Editing a helical minibinder against a nuclear transport factor 2 family protein

An exposed strand edge is an awkward surface to bind: its backbone offers hydrogen bonds, while its side chains mix greasy, polar and charged groups that a partner must cover without stranding a charge. Such a site, flanked by a helix, lay on this nuclear transport factor 2 family protein from Sphingobacteriaceae. All structures and binding outcomes here came from prediction, not measurement.

Target sequence: MKSNREIIIAFNTAFDNSNSYDIAKFIADHFEWHLLGDSVIKGKENVLQFFADHPDMRVITVTKDHIIVDGDSASVAGEVQCTDKTGQIYDMYYCDVYELANGLITKMISYTVNKKK

Starting binder: SKIEKEADKFEEFLKEVYKKKFGGDDDDEVLKLLVRVFKKQFKRVLRRDLKAQGLSDDEVDEEMLASLYNQFESVIKGHNKEELLKIAKQLE

Co-folded model of the target and the binder:
């Protein structure tokens, strides 16, 4: 049996690698991804479709500087560097906040802050 | 150290992936910059992830390594040389 901490670490590995097959194992059918200041993607199928529709979006590096788990809530914070199809780098600080139920992630709220040039 | 030893293996992996896609040898200027930049980032991520999990440098495991290998491999496979040069310069 995986703890919520182990679930969050494994999910982050799958998410950072855009591994839709593994991502699907960790999220509830009614999972919501809240990209604060941007959009909300509701439902497991819609989230998986998002990855299928954006194959050019890639994480280059991500650090997990803080991993906090308290019961069914969690957060992971660090730095992330992404690239798009053209090779443009997006360099950000991030904090993702999670809710879990019954060993599945039900919600992920993403806060991102672009680093200054 | 274990991280430096793993970084040396990672360097050889990067060279193999790049040359398989683009051909050439180790004197390729884009490859040399990519190796320098990506090797630095590889070590940075390992050190931070180990620290955040309360693990020593000797506790680098295969799952951590496989994830990093996959991420950097995907970048090389998804871009042409001009884009890779652009990426490397931005991360320098």
């Amino acid at each position: 049996m995986k703890s919520n901490r182990e679930i969050i670490i494994a999910f982050n590995t799958a998410f950072d690698n855009s591994n839709s097959y593994d991502i699907a194992k960790f999220i509830a059918d009614h999972f919501e991804w809240h990209l604060l200041g941007d959009s909300v993607i509701k439902g497991k199928e819609n989230v998986l479709q998002f990855f299928a529709d954006h194959p050019d979006m890639r994480v280059i590096t991500v650090t997990k500087d803080h991993i906090i788990v308290d019961g069914d809530s969690a957060s992971v914070a660090g730095e992330v560097q992404c690239t798009d199809k053209t090779g443009q780098i997006y360099d950000m600080y991030y904090c993702d906040v999670y809710e879990l139920a019954n060993g599945l992630i039900t919600k992920m709220i993403s806060y991102t802050v672009n680093k200054k040039k | 150290s274990k991280i430096e030893k793993e970084a040396d293996k990672f360097e050889e992996f990067l060279k193999e992936v790049y040359k398989k896609k683009f051909g050439g040898d180790d004197d390729d200027e884009v490859l040399k910059l990519l190796v320098r930049v990506f090797k630095k980032q590889f070590k940075r991520v390992l050190r931070r992830d180990l620290k955040a999990q309360g693990l020593s440098d000797d506790e680098v495991d295969e799952e951590m390594l496989a994830s990093l290998y996959n991420q950097f491999e995907s970048v090389i496979k998804g871009h042409n040389k001009e884009e890779l040069l652009k990426i490397a310069k931005q991360l320098e």

Every edit was made to the binder, and the contact partners named are target residues. Each variant was compared with the baseline, the best design up to that point.

The first variant had arginine in place of Gln71, a third-helix residue that rested against target Asn17. Scoring placed its predicted binding about level with the baseline, which was kept. Arginine reached target Val59 and hydrogen-bonded to the Ile60 backbone, apparently trading one contact for others of similar worth.

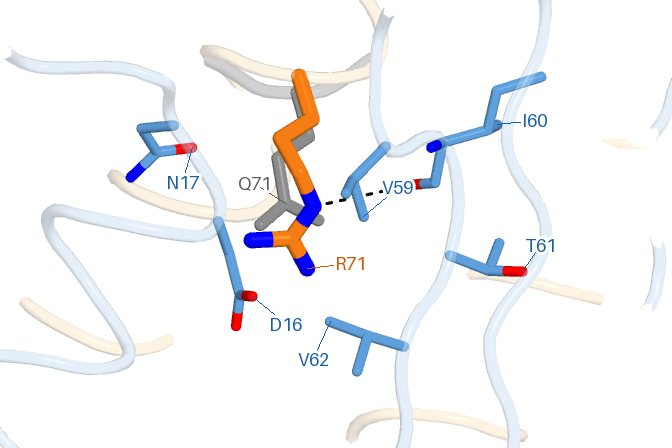
Arginine in place of Gln71 near target Asn17, Val59 and Ile60, with the old side chain gray, the new one orange and target residues blue. Here and below, any dashes link polar atoms that lie close in one sampled model; the description keeps to bonds found in a majority of the models.

Next came phenylalanine in place of Gln41, lysine in place of Gln71 and leucine in place of Lys86. The old residues touched target Thr61, Asn17 and Gly87, respectively. Once these edits were introduced, the predicted interaction weakened sharply. No reliable pose emerged, so contacts could not explain the loss.

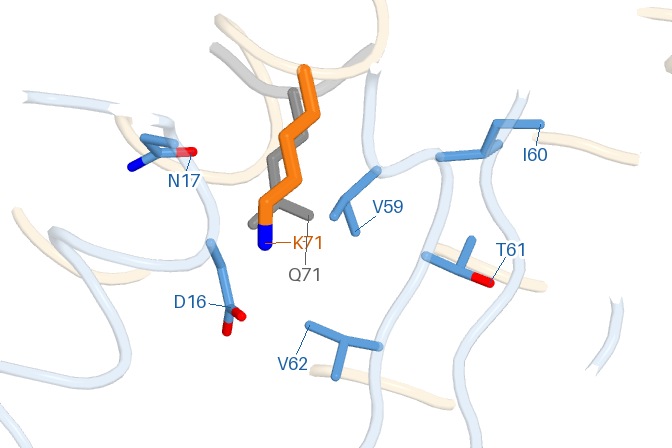
Lysine in place of Gln71 near target Asn17, Val59 and Ile60.

Lysine in place of Glu83 reversed a fourth-helix charge beside target Thr86. For this binder, predicted association was disfavored relative to the baseline. Lysine still touched Thr86, so the contacts explained little, though a positive charge near target Lys85 may have been unwelcome.

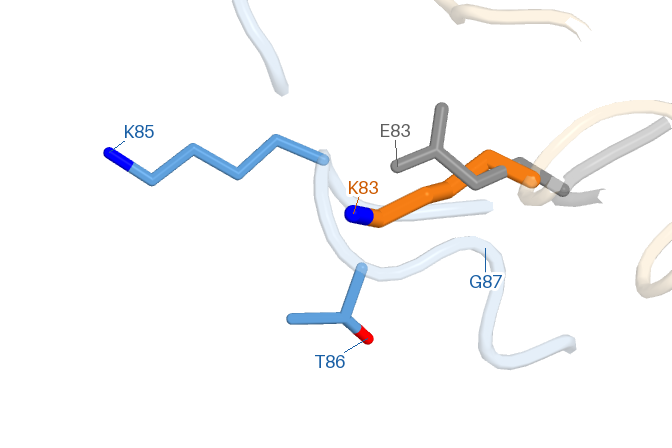
Lysine in place of Glu83 beside target Lys85, Thr86 and Gly87.

Phenylalanine in place of His79 altered a loop residue that hydrogen-bonded to the backbone of target Asp84. With this edit, binding was expected to improve, and the variant became the baseline. The ring lay against target Arg58, Thr83 and Lys85. Arginine and lysine have long hydrocarbon stems, and covering them probably repaid the lost hydrogen bond.

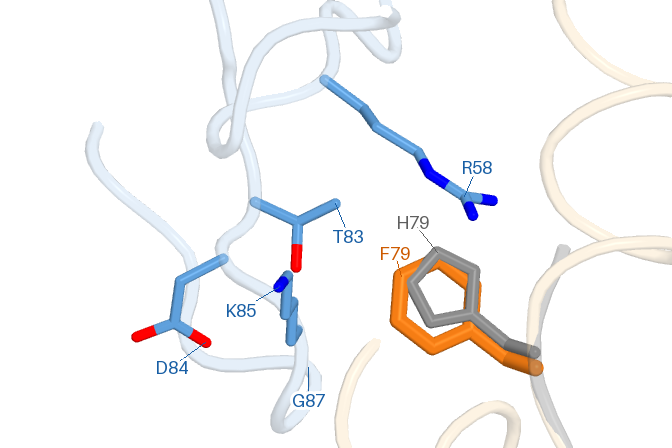
Phenylalanine in place of His79 among target Arg58, Thr83, Asp84 and Lys85.

The following variant had leucine in place of Gly78, asparagine in place of Ile87 and methionine in place of Gln90. Gly78 grazed target Arg58, Ile87 touched Gly87 and Ile89, and Gln90 hydrogen-bonded to Gln88 and the Gly87 and Ile89 backbone. The result was a large loss in predicted affinity. Leucine reached Arg58, but binder Phe79 lost Arg58 and Lys85. The other new residues touched only Ile89, and methionine could not replace glutamine's hydrogen bonds. Either disruption could have contributed.

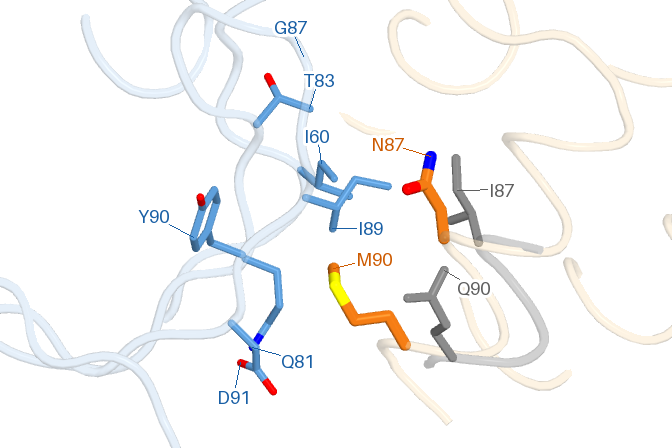
Methionine in place of Gln90 and asparagine in place of Ile87 near target Gly87 and Ile89.

Histidine in place of Asp49 came with alanine in place of Phe79 and phenylalanine in place of Lys86. Asp49 bound target Lys64 through a salt bridge and a backbone hydrogen bond, Phe79 covered its patch around Thr83, and Lys86 hydrogen-bonded to Thr86. Scoring put predicted binding far below the baseline. Histidine found no lasting partner, alanine only brushed Arg58, and phenylalanine touched Gly87 and Gln88 without hydrogen bonding. Three anchors seemed to have loosened together.

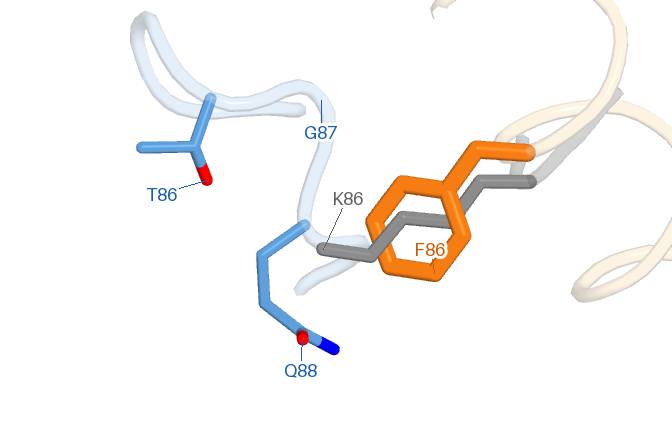
Phenylalanine in place of Lys86 beside target Thr86, Gly87 and Gln88.

Another variant carried serine in place of Val45, leucine in place of Ala52 and arginine in place of Gln90. Val45 touched target Val62, Ala52 sat against Asp65 and Ile67, and Gln90 hydrogen-bonded along Gly87 to Ile89. With these in place, the modelled interaction weakened greatly. The complex could not be placed with confidence, leaving the cause unresolved.

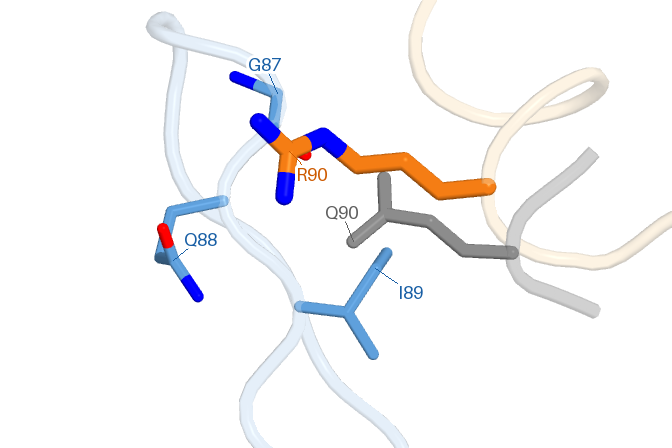
Arginine in place of Gln90 near target Gly87, Gln88 and Ile89.

Asparagine in place of Asp49 was then combined with glycine in place of Ala52 and leucine in place of Glu83. Asp49 held target Lys64, Ala52 met Arg5, Asp65 and Ile67, and Glu83 skimmed Lys85 and Thr86. Predicted association was favored over the baseline, and all three edits were carried forward. Asparagine kept the Lys64 backbone bond without the salt bridge, while glycine and leucine made only glancing contacts. Binder Arg44 and Arg48 gained hydrogen bonds to target Thr61 and Thr63. The second helix may have settled better against the strand, though no single edit could be credited.

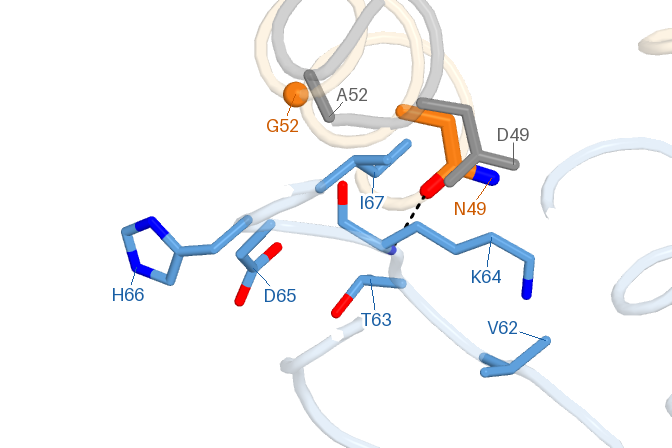
Glycine in place of Ala52 and asparagine in place of Asp49 along target Val62 to Ile67.

The next variant had glutamate in place of Gln53, arginine in place of Gln71 and glutamate in place of Leu85. Gln53 touched target Ile9, Gln71 now only brushed Asn17 and its surroundings, and Leu85 had no regular partner. Binding was predicted to improve, making this the baseline. Glu53 kept Ile9 and hydrogen-bonded through its backbone to target Arg5, Arg71 bonded to the Ile60 backbone, and Glu85 made no lasting contact. Binder Asn49 added a bond to the target Val62 backbone. Since arginine alone had made little difference earlier, the gain probably depended on the other edits or the changed background.

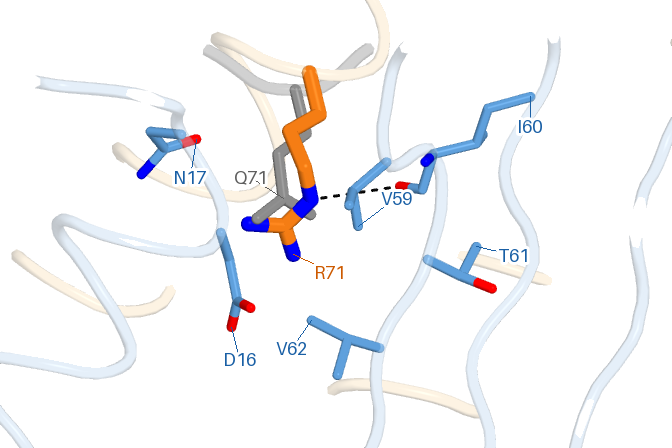
Arginine in place of Gln71 near target Asn17, Val59 and Ile60.

Glutamate in place of Gln41, asparagine in place of Glu63 and tyrosine in place of Ile87 followed. Gln41 grazed target Thr61 and Gln81, Glu63 touched Thr13, and Ile87 touched Gly87. This variant showed a steep drop in computed affinity. Glu41 remained marginal and Asn63 let go of Thr13. Tyrosine reached Ile60, Thr83 and Ile89 and hydrogen-bonded to Gln81, but binder Phe79 lost Arg58 and Lys85, perhaps displaced by the added bulk.

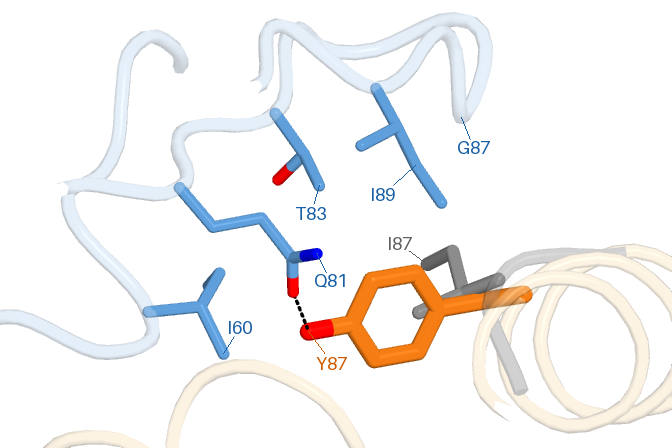
Tyrosine in place of Ile87 among target Ile60, Gln81, Thr83 and Ile89.

Then came tyrosine in place of Arg48, histidine in place of Val75 and lysine in place of Leu91. Arg48 hydrogen-bonded to target Thr63 and formed salt bridges with Asp65 and Glu79. Val75 and Leu91 both covered target Ile60. Scoring ranked predicted binding far beneath the baseline. There was no dependable pose, but removing a paired charge while putting polar groups against isoleucine was a plausible cause.

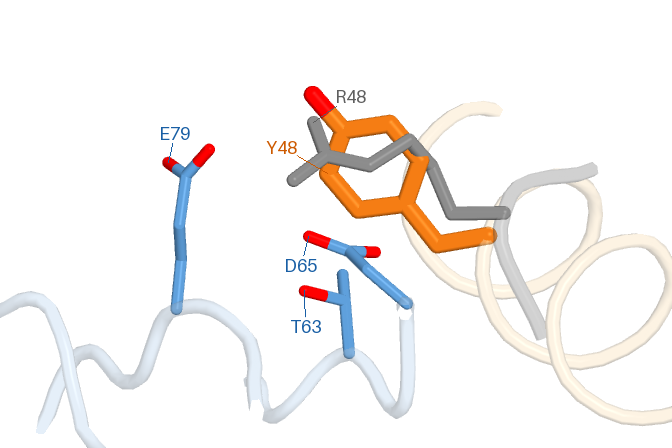
Tyrosine in place of Arg48, laid onto the earlier design's pose, near target Thr63, Asp65 and Glu79.

Isoleucine in place of Arg48 was tried with leucine in place of both Phe72 and Phe79. Arg48 bridged the target's acidic pair, Phe72 touched Ile60, and Phe79 covered Arg58, Thr83 and Lys85. Once these were introduced, the predicted interaction became much weaker. Isoleucine touched Thr63 and Asp65 but could form no salt bridge, and the leucines scarcely reached Ile60 and Arg58. Hydrophobic character seemed insufficient without the right size and charge.

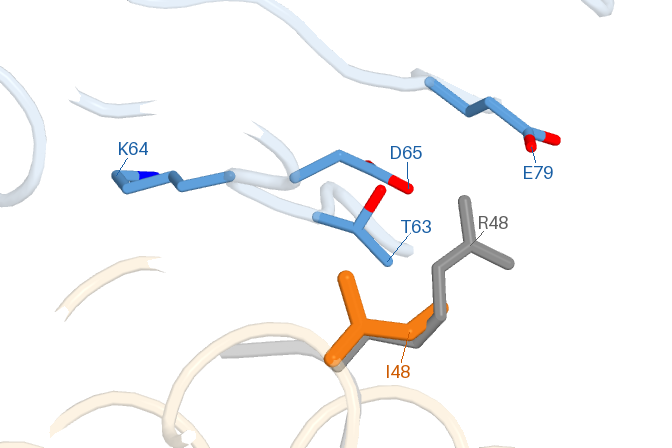
Isoleucine in place of Arg48 near target Thr63, Asp65 and Glu79.

A further variant had aspartate in place of Arg44, leucine in place of Arg48 and tyrosine in place of Glu53. Arg44 hydrogen-bonded to target Thr61, Arg48 held Thr63, Asp65 and Glu79, and Glu53 met Arg5 and Ile9. Its modelled association was strongly disfavored relative to the baseline. Aspartate found no partner, leucine kept only Thr63, and tyrosine spread across Ile9, Lys64 and Ile67. Stripping positive charge from beside the target's acids probably outweighed the new packing.

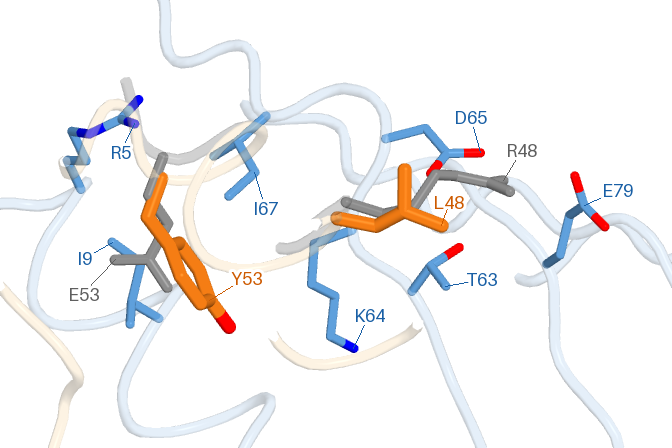
Tyrosine in place of Glu53 and leucine in place of Arg48 near target Ile9, Thr63, Asp65 and Ile67.

Glutamine in place of Glu53 accompanied tyrosine in place of Arg71 and glutamate in place of Lys86. The old residues hydrogen-bonded to target Arg5, the Ile60 backbone and the Thr86 backbone, respectively. With these edits, binding was expected to weaken. Tyrosine touched a broad patch including Asp16, Asn17 and Val62, but all three hydrogen bonds disappeared and Glu86 left the interface, which likely cost more than the ring supplied.

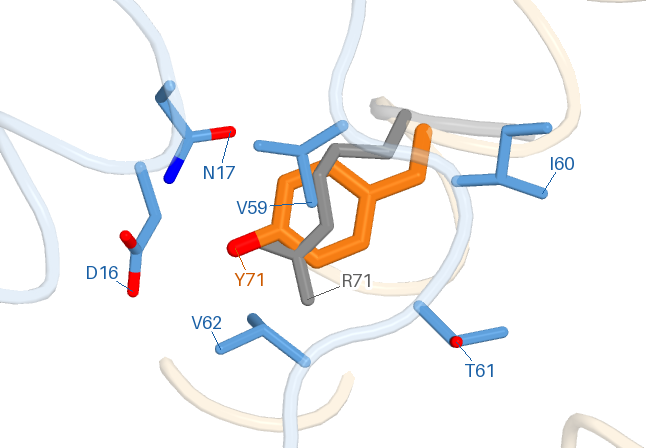
Tyrosine in place of Arg71 among target Asp16, Asn17, Val59, Ile60 and Val62.

Lysine in place of Arg71 changed the residue that lay on target Val59 and bonded to the Ile60 backbone. The outcome was essentially no change in predicted affinity, and arginine stayed. Lysine touched Asp16, Val59 and Ile60 without that bond, suggesting that it was dispensable.

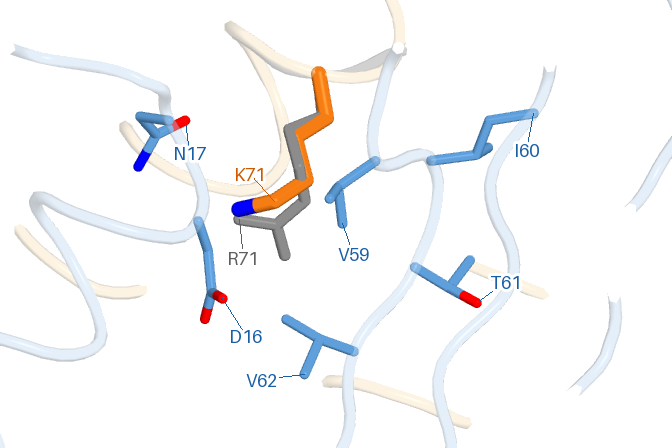
Lysine in place of Arg71 near target Asp16, Val59 and Ile60.

Methionine in place of Phe72 was combined with tyrosine in place of Lys86 and tryptophan in place of Leu91. Phe72 touched target Ile60, Lys86 bonded to the Thr86 backbone, and Leu91 covered Ile60, Gln81 and Ile89. Scoring placed predicted binding below the baseline. Tyrosine and tryptophan hydrogen-bonded to Gln88 and Gln81, but methionine left Ile60, and the edited residues lost their Thr86 and Ile89 contacts. The new bonds apparently did not compensate.

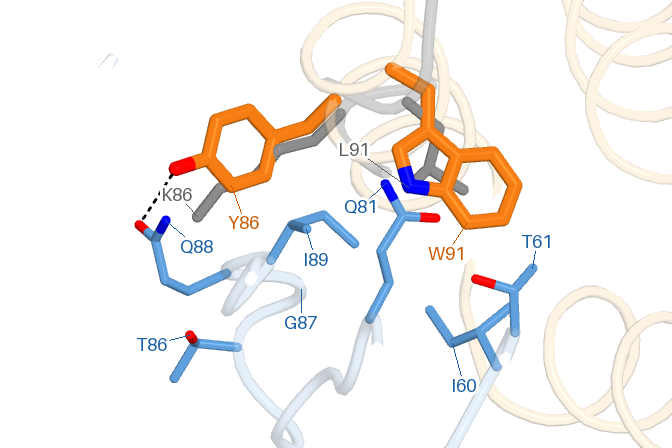
Tryptophan in place of Leu91 and tyrosine in place of Lys86 near target Ile60, Gln81, Thr86 and Gln88.

The best design carried Asn49, Gly52, Glu53, Arg71, Phe79, Leu83 and Glu85. It was predicted to bind far better than the start, with a confidently modelled interface.

Final binder: SKIEKEADKFEEFLKEVYKKKFGGDDDDEVLKLLVRVFKKQFKRVLRRNLKGEGLSDDEVDEEMLASLYNRFESVIKGFNKELLEKIAKQLE

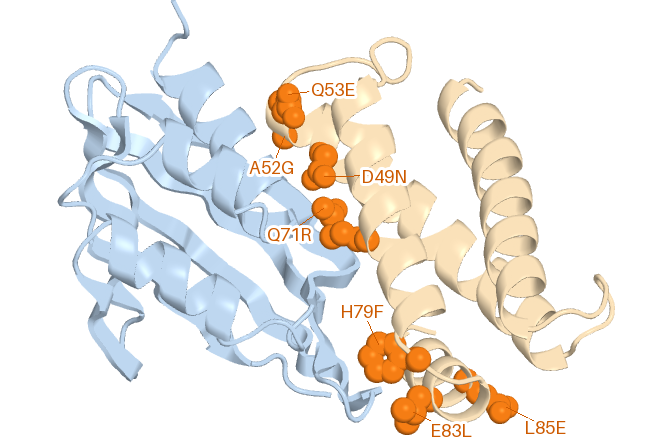
The final complex, with the target pale blue, the binder pale orange and side chains that differ from the start as orange spheres.

The predictions favored phenylalanine at binder position 79, over target Arg58, Thr83 and Lys85, the only gain isolated by a single edit. Other preferences came mostly from combined edits and were less certain. These included Arg48 facing the target's Asp65 and Glu79, with Arg44 bonding to Thr61, and hydrophobic Phe72, Val75 and Leu91 around target Ile60. Exposed target backbone suited hydrogen-bonding side chains: binder Asn49 for Val62 and Lys64, Lys86 for Thr86, and Gln90 for Gly87 and Ile89. Binder position 71 tolerated glutamine, arginine or lysine. The predictions argued against lysine at binder position 83, removing the charge at 48, shrinking the rings at 72 and 79, and adding bulky groups at the expense of established contacts.